User: The target is an Smr domain-containing protein from Acidobacteriota: MTGKPVRIPIESEIDLHAFAPADIRSVVEEYITAAAAAGLREVRLIHGRGRGVQRGIVQAALERHPRVAEFWDDTASHLGATIAILRDHRDL

The starting design is an 88-residue minibinder: NEYLEYLDWLKEQGRELDEELRTAKPKSKKDARRLRTQFLIYKANQLKYIEEFLKEAEKEKKVDPELGEEVKEGAEELKEEVEAIIPQ

Where do they meet?

Advisor: Two binder helices cover a target loop running from Pro5 to Glu11, along with Ala18, Phe19 and a helical face bearing Asp23, Ser26, Val27, Glu30 and Tyr31. All structures and outcomes here are computed, and none has been measured.

User: The first trial changes binder Glu12 to Ile and Ile41 to Tyr. Glu12 touches target Pro5, while Ile41 sits among target Phe19, Val27, Glu30 and Tyr31. What happens?

Advisor: The pair ranks far worse than the start, which remains the parent sequence, the best design so far. The variant cannot be placed reliably on the target. Tyrosine may overfill the site, but neither mutation is tested alone.

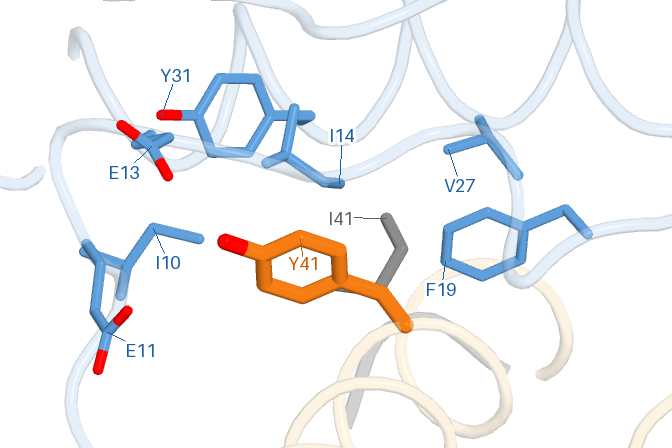
Ile41 to Tyr, overlaid on the starting pose near target Phe19, Val27 and Tyr31, with the old side chain gray, the new orange and target residues blue. In every panel, a dashed line is a polar contact in that particular model; the discussion ignores those that don't recur across predictions.

User: What about Pro87 to Met? The proline only grazes target Ala18, Phe19, Ala20 and Asp23.

Advisor: It ranks better and becomes the parent sequence. Met87 rests against target Phe19 and Ala20, and binder Ile86 also reaches Phe19, although some contacts elsewhere are lost. A flexible hydrophobic residue probably covers this patch more fully.

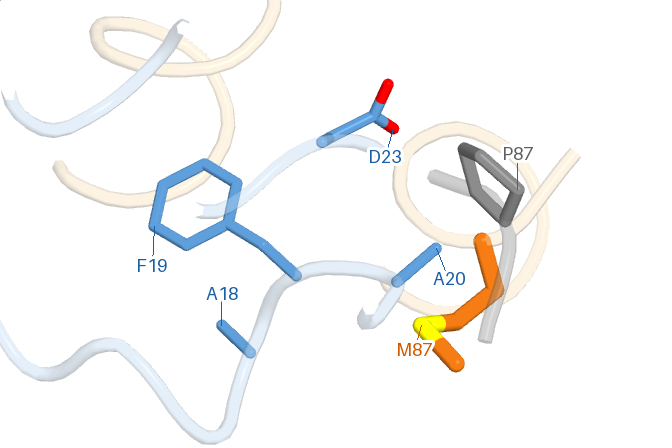
Pro87 to Met beside target Phe19 and Ala20.

User: Binder Asn45 now touches target Ile8 and hydrogen-bonds to the Pro9 backbone. How does Asn45 to Gln fare?

Advisor: The modelled interface improves, so the mutation is kept. Gln45 holds the Pro9 bond and reaches target Glu11, while binder Gln13 regains backbone bonds to target Val6 and Ile8. The extra methylene may give the loop more comfortable spacing.

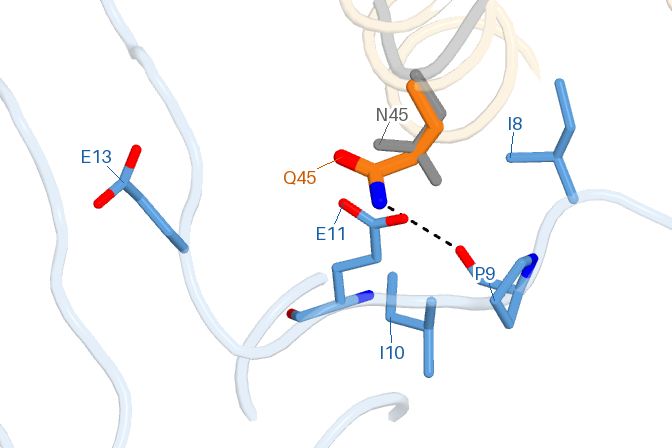
Asn45 to Gln with target Ile8, Pro9 and Glu11.

User: And Gln45 to Arg, starting from those contacts with target Pro9 and Glu11?

Advisor: It ranks far worse. Arginine bonds to the target backbone at Val6, Ile8 and Pro9, but binder Gln13 loses its bond to Ile8, and binder Tyr49 its bond to target Glu11. The long side chain seems to gain contacts at its neighbours' expense.

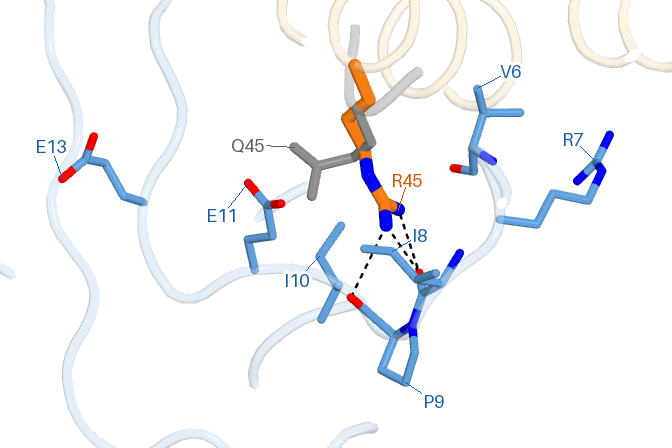
Gln45 to Arg along target Val6, Ile8 and Pro9.

User: Suppose Gln45 to Trp comes with Leu40 to Ile, where the leucine leans on target Phe19?

Advisor: That is predicted to be severely damaging. Ile40 adds target Asp23 and Val27, and Trp45 spreads over target Ile8, Ile10, Glu11 and Tyr31, yet binder Gln13 again loses its Ile8 bond. Bulk at 45 is a plausible cause, though Ile40 may contribute.

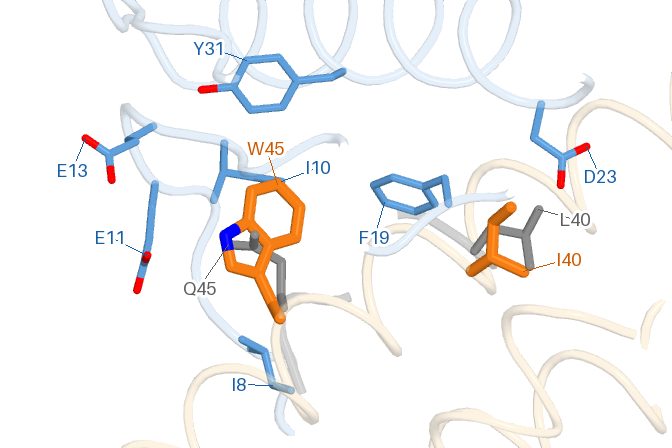
Gln45 to Trp and Leu40 to Ile among target Ile8, Glu11, Phe19 and Tyr31.

User: How about Glu20 to Trp with Tyr42 to Met? Glu20 forms a salt bridge with target Arg7, and Tyr42 currently touches target Ile10.

Advisor: The ranking is about level, and the parent sequence stays. Neither new residue holds a steady target contact, which suggests that the old contacts contribute little.

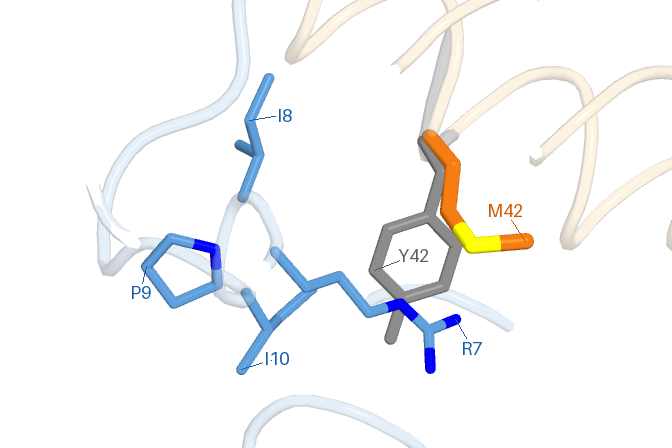
Tyr42 to Met near target Arg7 through Ile10.

User: Binder Gln46 just brushes target Ile8. What does Gln46 to Trp do?

Advisor: The modelled interface deteriorates. Trp46 does settle against Ile8, but binder Gln13 loses its bond there and binder Ile86 leaves target Phe19. Accommodating the ring may shift the binder.

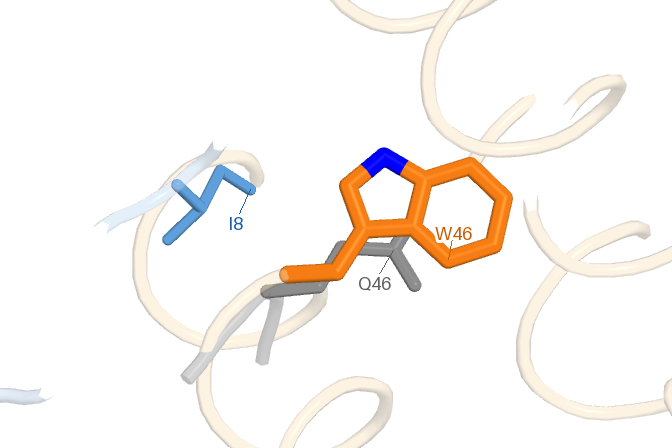
Gln46 to Trp beside target Ile8.

User: And Gln46 to Ile at that same spot, together with Glu60 to Leu, where the glutamate has no lasting target contact?

Advisor: This ranks better, and both mutations join the parent sequence. Ile46 still only skims target Ile8, and Leu60 makes no steady contact. Elsewhere, binder Trp9 gains a backbone bond to target Val6, and binder Glu12 meets target Pro5. The effect may be indirect, and neither mutation can be credited alone.

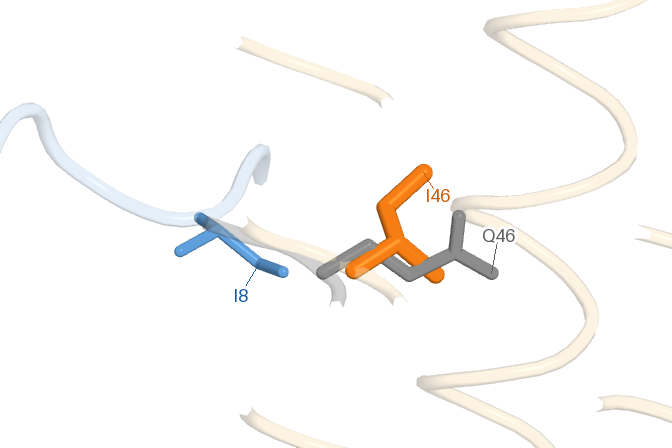
Gln46 to Ile beside target Ile8.

User: Binder Tyr42 now lies against target Arg7. What follows from Tyr42 to Trp?

Advisor: It is predicted to be tolerated, with no gain to carry forward. Tryptophan also lies against Arg7, so the larger ring apparently adds little.

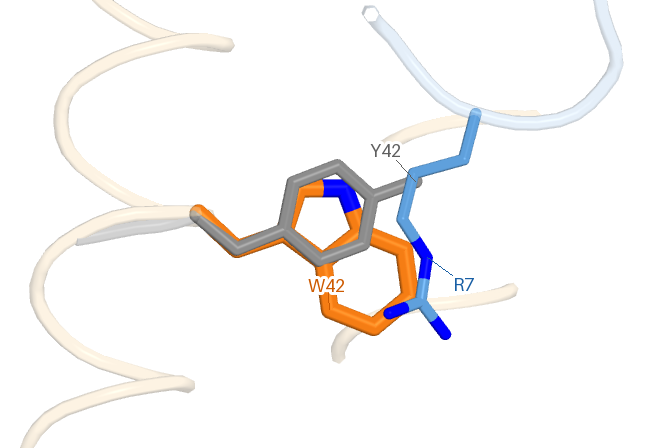
Tyr42 to Trp with target Arg7.

User: What of Leu21 to Val, at a position without steady target contact?

Advisor: The ranking hardly moves, and leucine stays. Valine does not engage the target either, which probably explains the indifference.

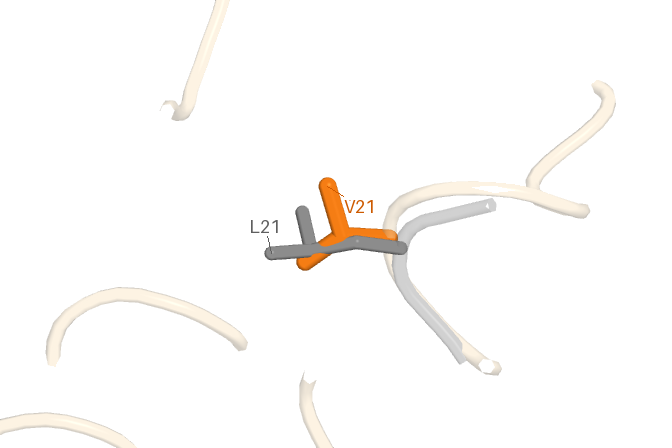
Leu21 to Val, with no target residue close enough to draw.

User: Binder Glu20 and Arg34 form salt bridges with target Arg7 and Glu30, respectively. How do Glu20 to Leu and Arg34 to His compare?

Advisor: They rank about the same as the parent sequence and are not kept. Leu20 scarcely reaches Arg7, while His34 hydrogen-bonds to Glu30. Neither bridge appears essential, perhaps because water competes for such charges.

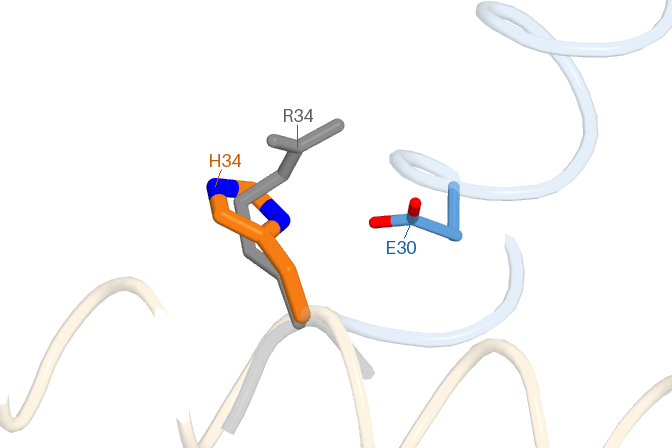
Arg34 to His facing target Glu30.

User: Binder Leu40 sits against target Phe19 and Asp23. What about Leu40 to Phe?

Advisor: It ranks worse. Phenylalanine touches the same two residues, so the contacts offer no explanation. A rigid ring may simply fit less well.

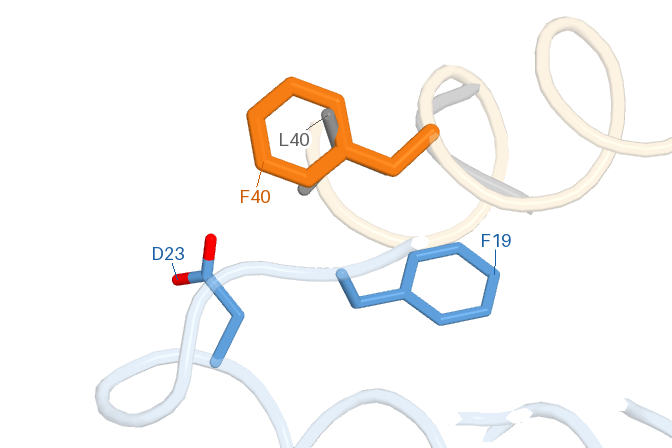
Leu40 to Phe beside target Phe19 and Asp23.

User: And Arg34 to Lys with Gln38 to Asn? Both old residues engage target Glu30, by a salt bridge and a hydrogen bond respectively.

Advisor: The modelled interface is about as good, so the parent sequence stands. Lys34 touches Glu30 without the bridge, while Asn38 keeps the hydrogen bond, which may be enough.

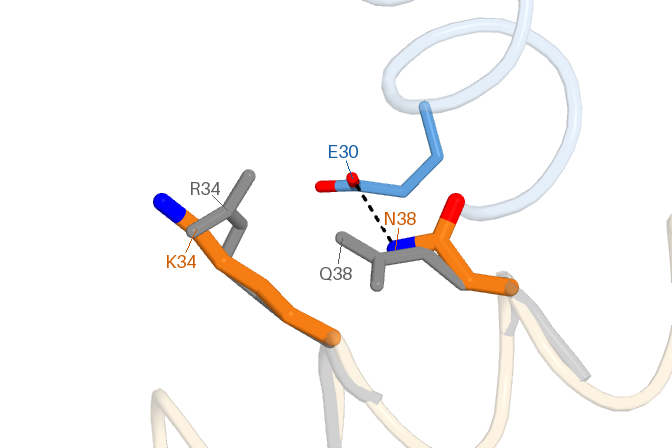
Arg34 to Lys and Gln38 to Asn around target Glu30.

User: What if Leu40 to Phe, by target Phe19 and Asp23, is paired with Glu12 to Asp, by target Pro5?

Advisor: The combination is predicted to be damaging, although both positions keep their partners. Since Phe40 ranks worse alone, it is the likelier cause.

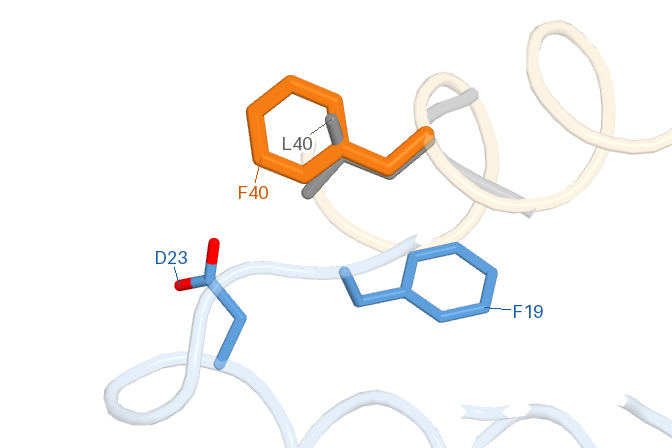
Leu40 to Phe in the paired variant, with target Phe19 and Asp23.

User: Binder Gln13 hydrogen-bonds to the backbone of target Val6 and Ile8 and touches Arg7. How does Gln13 to Met do?

Advisor: The modelled interface deteriorates sharply. Methionine touches Ile8 but makes neither bond, and binder Trp9 and Glu12 lose their loop contacts too. The two side chains are similar in size, so the amide, which both donates and accepts hydrogen bonds, is probably what matters.

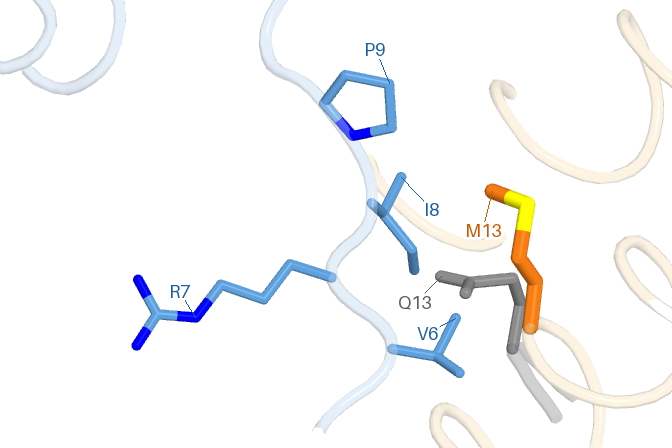
Gln13 to Met along target Val6 through Pro9.

User: Consider Thr37 to Gln with Tyr49 to Trp. Thr37 meets target Ser26, Val27 and Glu30, while Tyr49 touches target Ile8 and bonds to Glu11.

Advisor: This trial ranks far worse. Gln37 bonds to Ser26 but gives up Val27. Trp49 keeps the Glu11 bond and adds target Pro9, while binder Trp9 and Glu12 lose their hold on the loop. Either enlargement could be disturbing the fit.

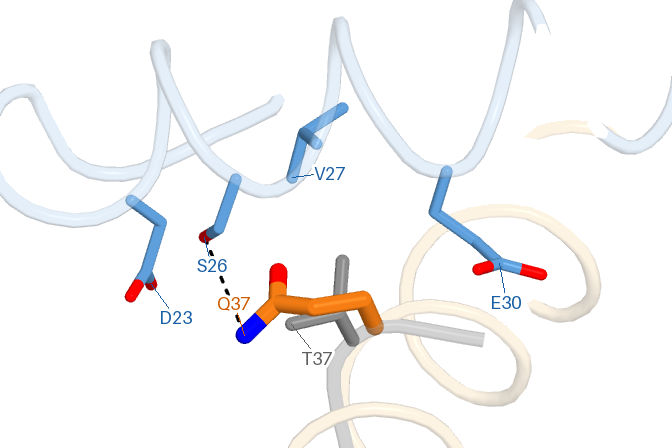
Thr37 to Gln against target Ser26, Val27 and Glu30.

User: What about Arg34 to Tyr and Lys48 to Arg? The old residues form salt bridges with target Glu30 and Glu11, respectively.

Advisor: Together they rank worse. Arg48 preserves its bridge, but Tyr34 merely rests on Glu30, which loses its contacts with binder Gln38 and Ile41. That points tentatively to the tyrosine.

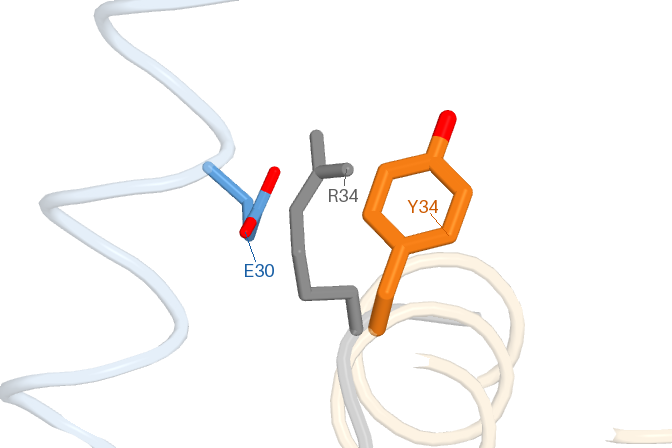
Arg34 to Tyr beside target Glu30.

User: And Gln13 to Tyr with Gln38 to Glu? These glutamines bond to the target's loop backbone and its Glu30, respectively.

Advisor: The pair is predicted to be strongly damaging. Tyr13 touches target Arg7 and Ile8 without backbone bonds. Glu38 leaves Glu30 and only grazes Arg7, and binder Arg34 loses its salt bridge. The missing amide at 13 and repulsion between the glutamates could both contribute.

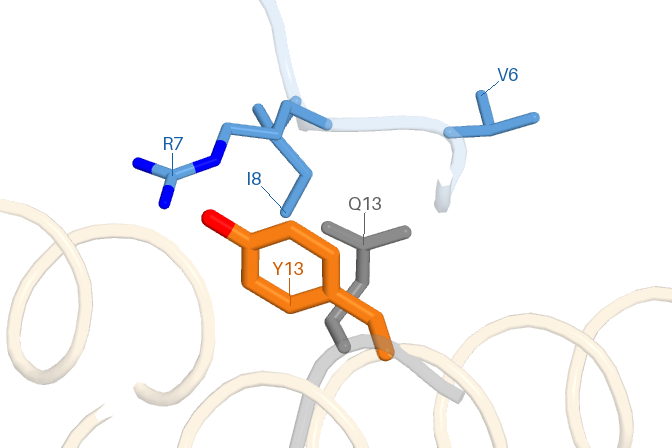
Gln13 to Tyr near target Val6, Arg7 and Ile8.

User: Which design ranks highest overall?

Advisor: The one carrying Asn45 to Gln, Gln46 to Ile, Glu60 to Leu and Pro87 to Met. It ranks far better than the start, with a confidently predicted interface.

Its sequence is: NEYLEYLDWLKEQGRELDEELRTAKPKSKKDARRLRTQFLIYKAQILKYIEEFLKEAEKLKKVDPELGEEVKEGAEELKEEVEAIIMQ

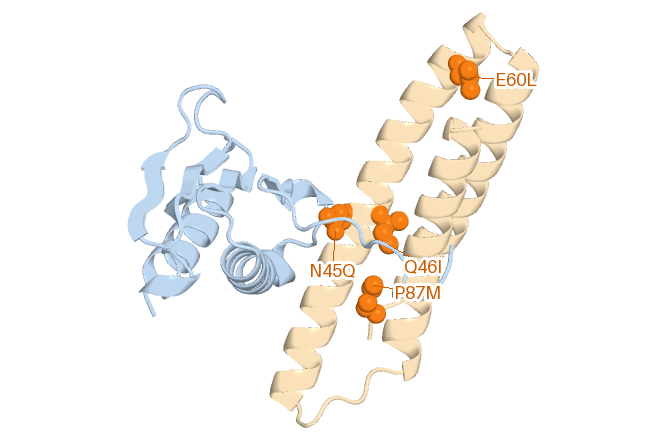
The whole complex, with the target pale blue, the binder pale orange and side chains that differ from the start as orange spheres.

User: So what does this target want from a binder?

Advisor: The predictions favor glutamines at binder positions 13 and 45, bonding to the target backbone at Val6, Ile8 and Pro9. Around them, binder Trp9 and Tyr49 cover target Ile8, and binder Lys48 pairs with target Glu11. Compact side chains at binder 37, 40, 41 and 44 suit the surface around target Phe19 and Val27, and a neutral amide at 38 suits target Glu30. Methionine is favored over proline at 87, although its contacts do not persist in the final model.

Binder positions 20, 21 and 42 look permissive, and 34 accepts histidine or lysine in the pairs tried. The predictions disfavor removing the amide at 13, arginine at 45, and large rings at 40 or 46. Paired mutations also cast suspicion on rings at 34, 41 or 45, extra bulk at 37 or 49, and a negative charge at 38.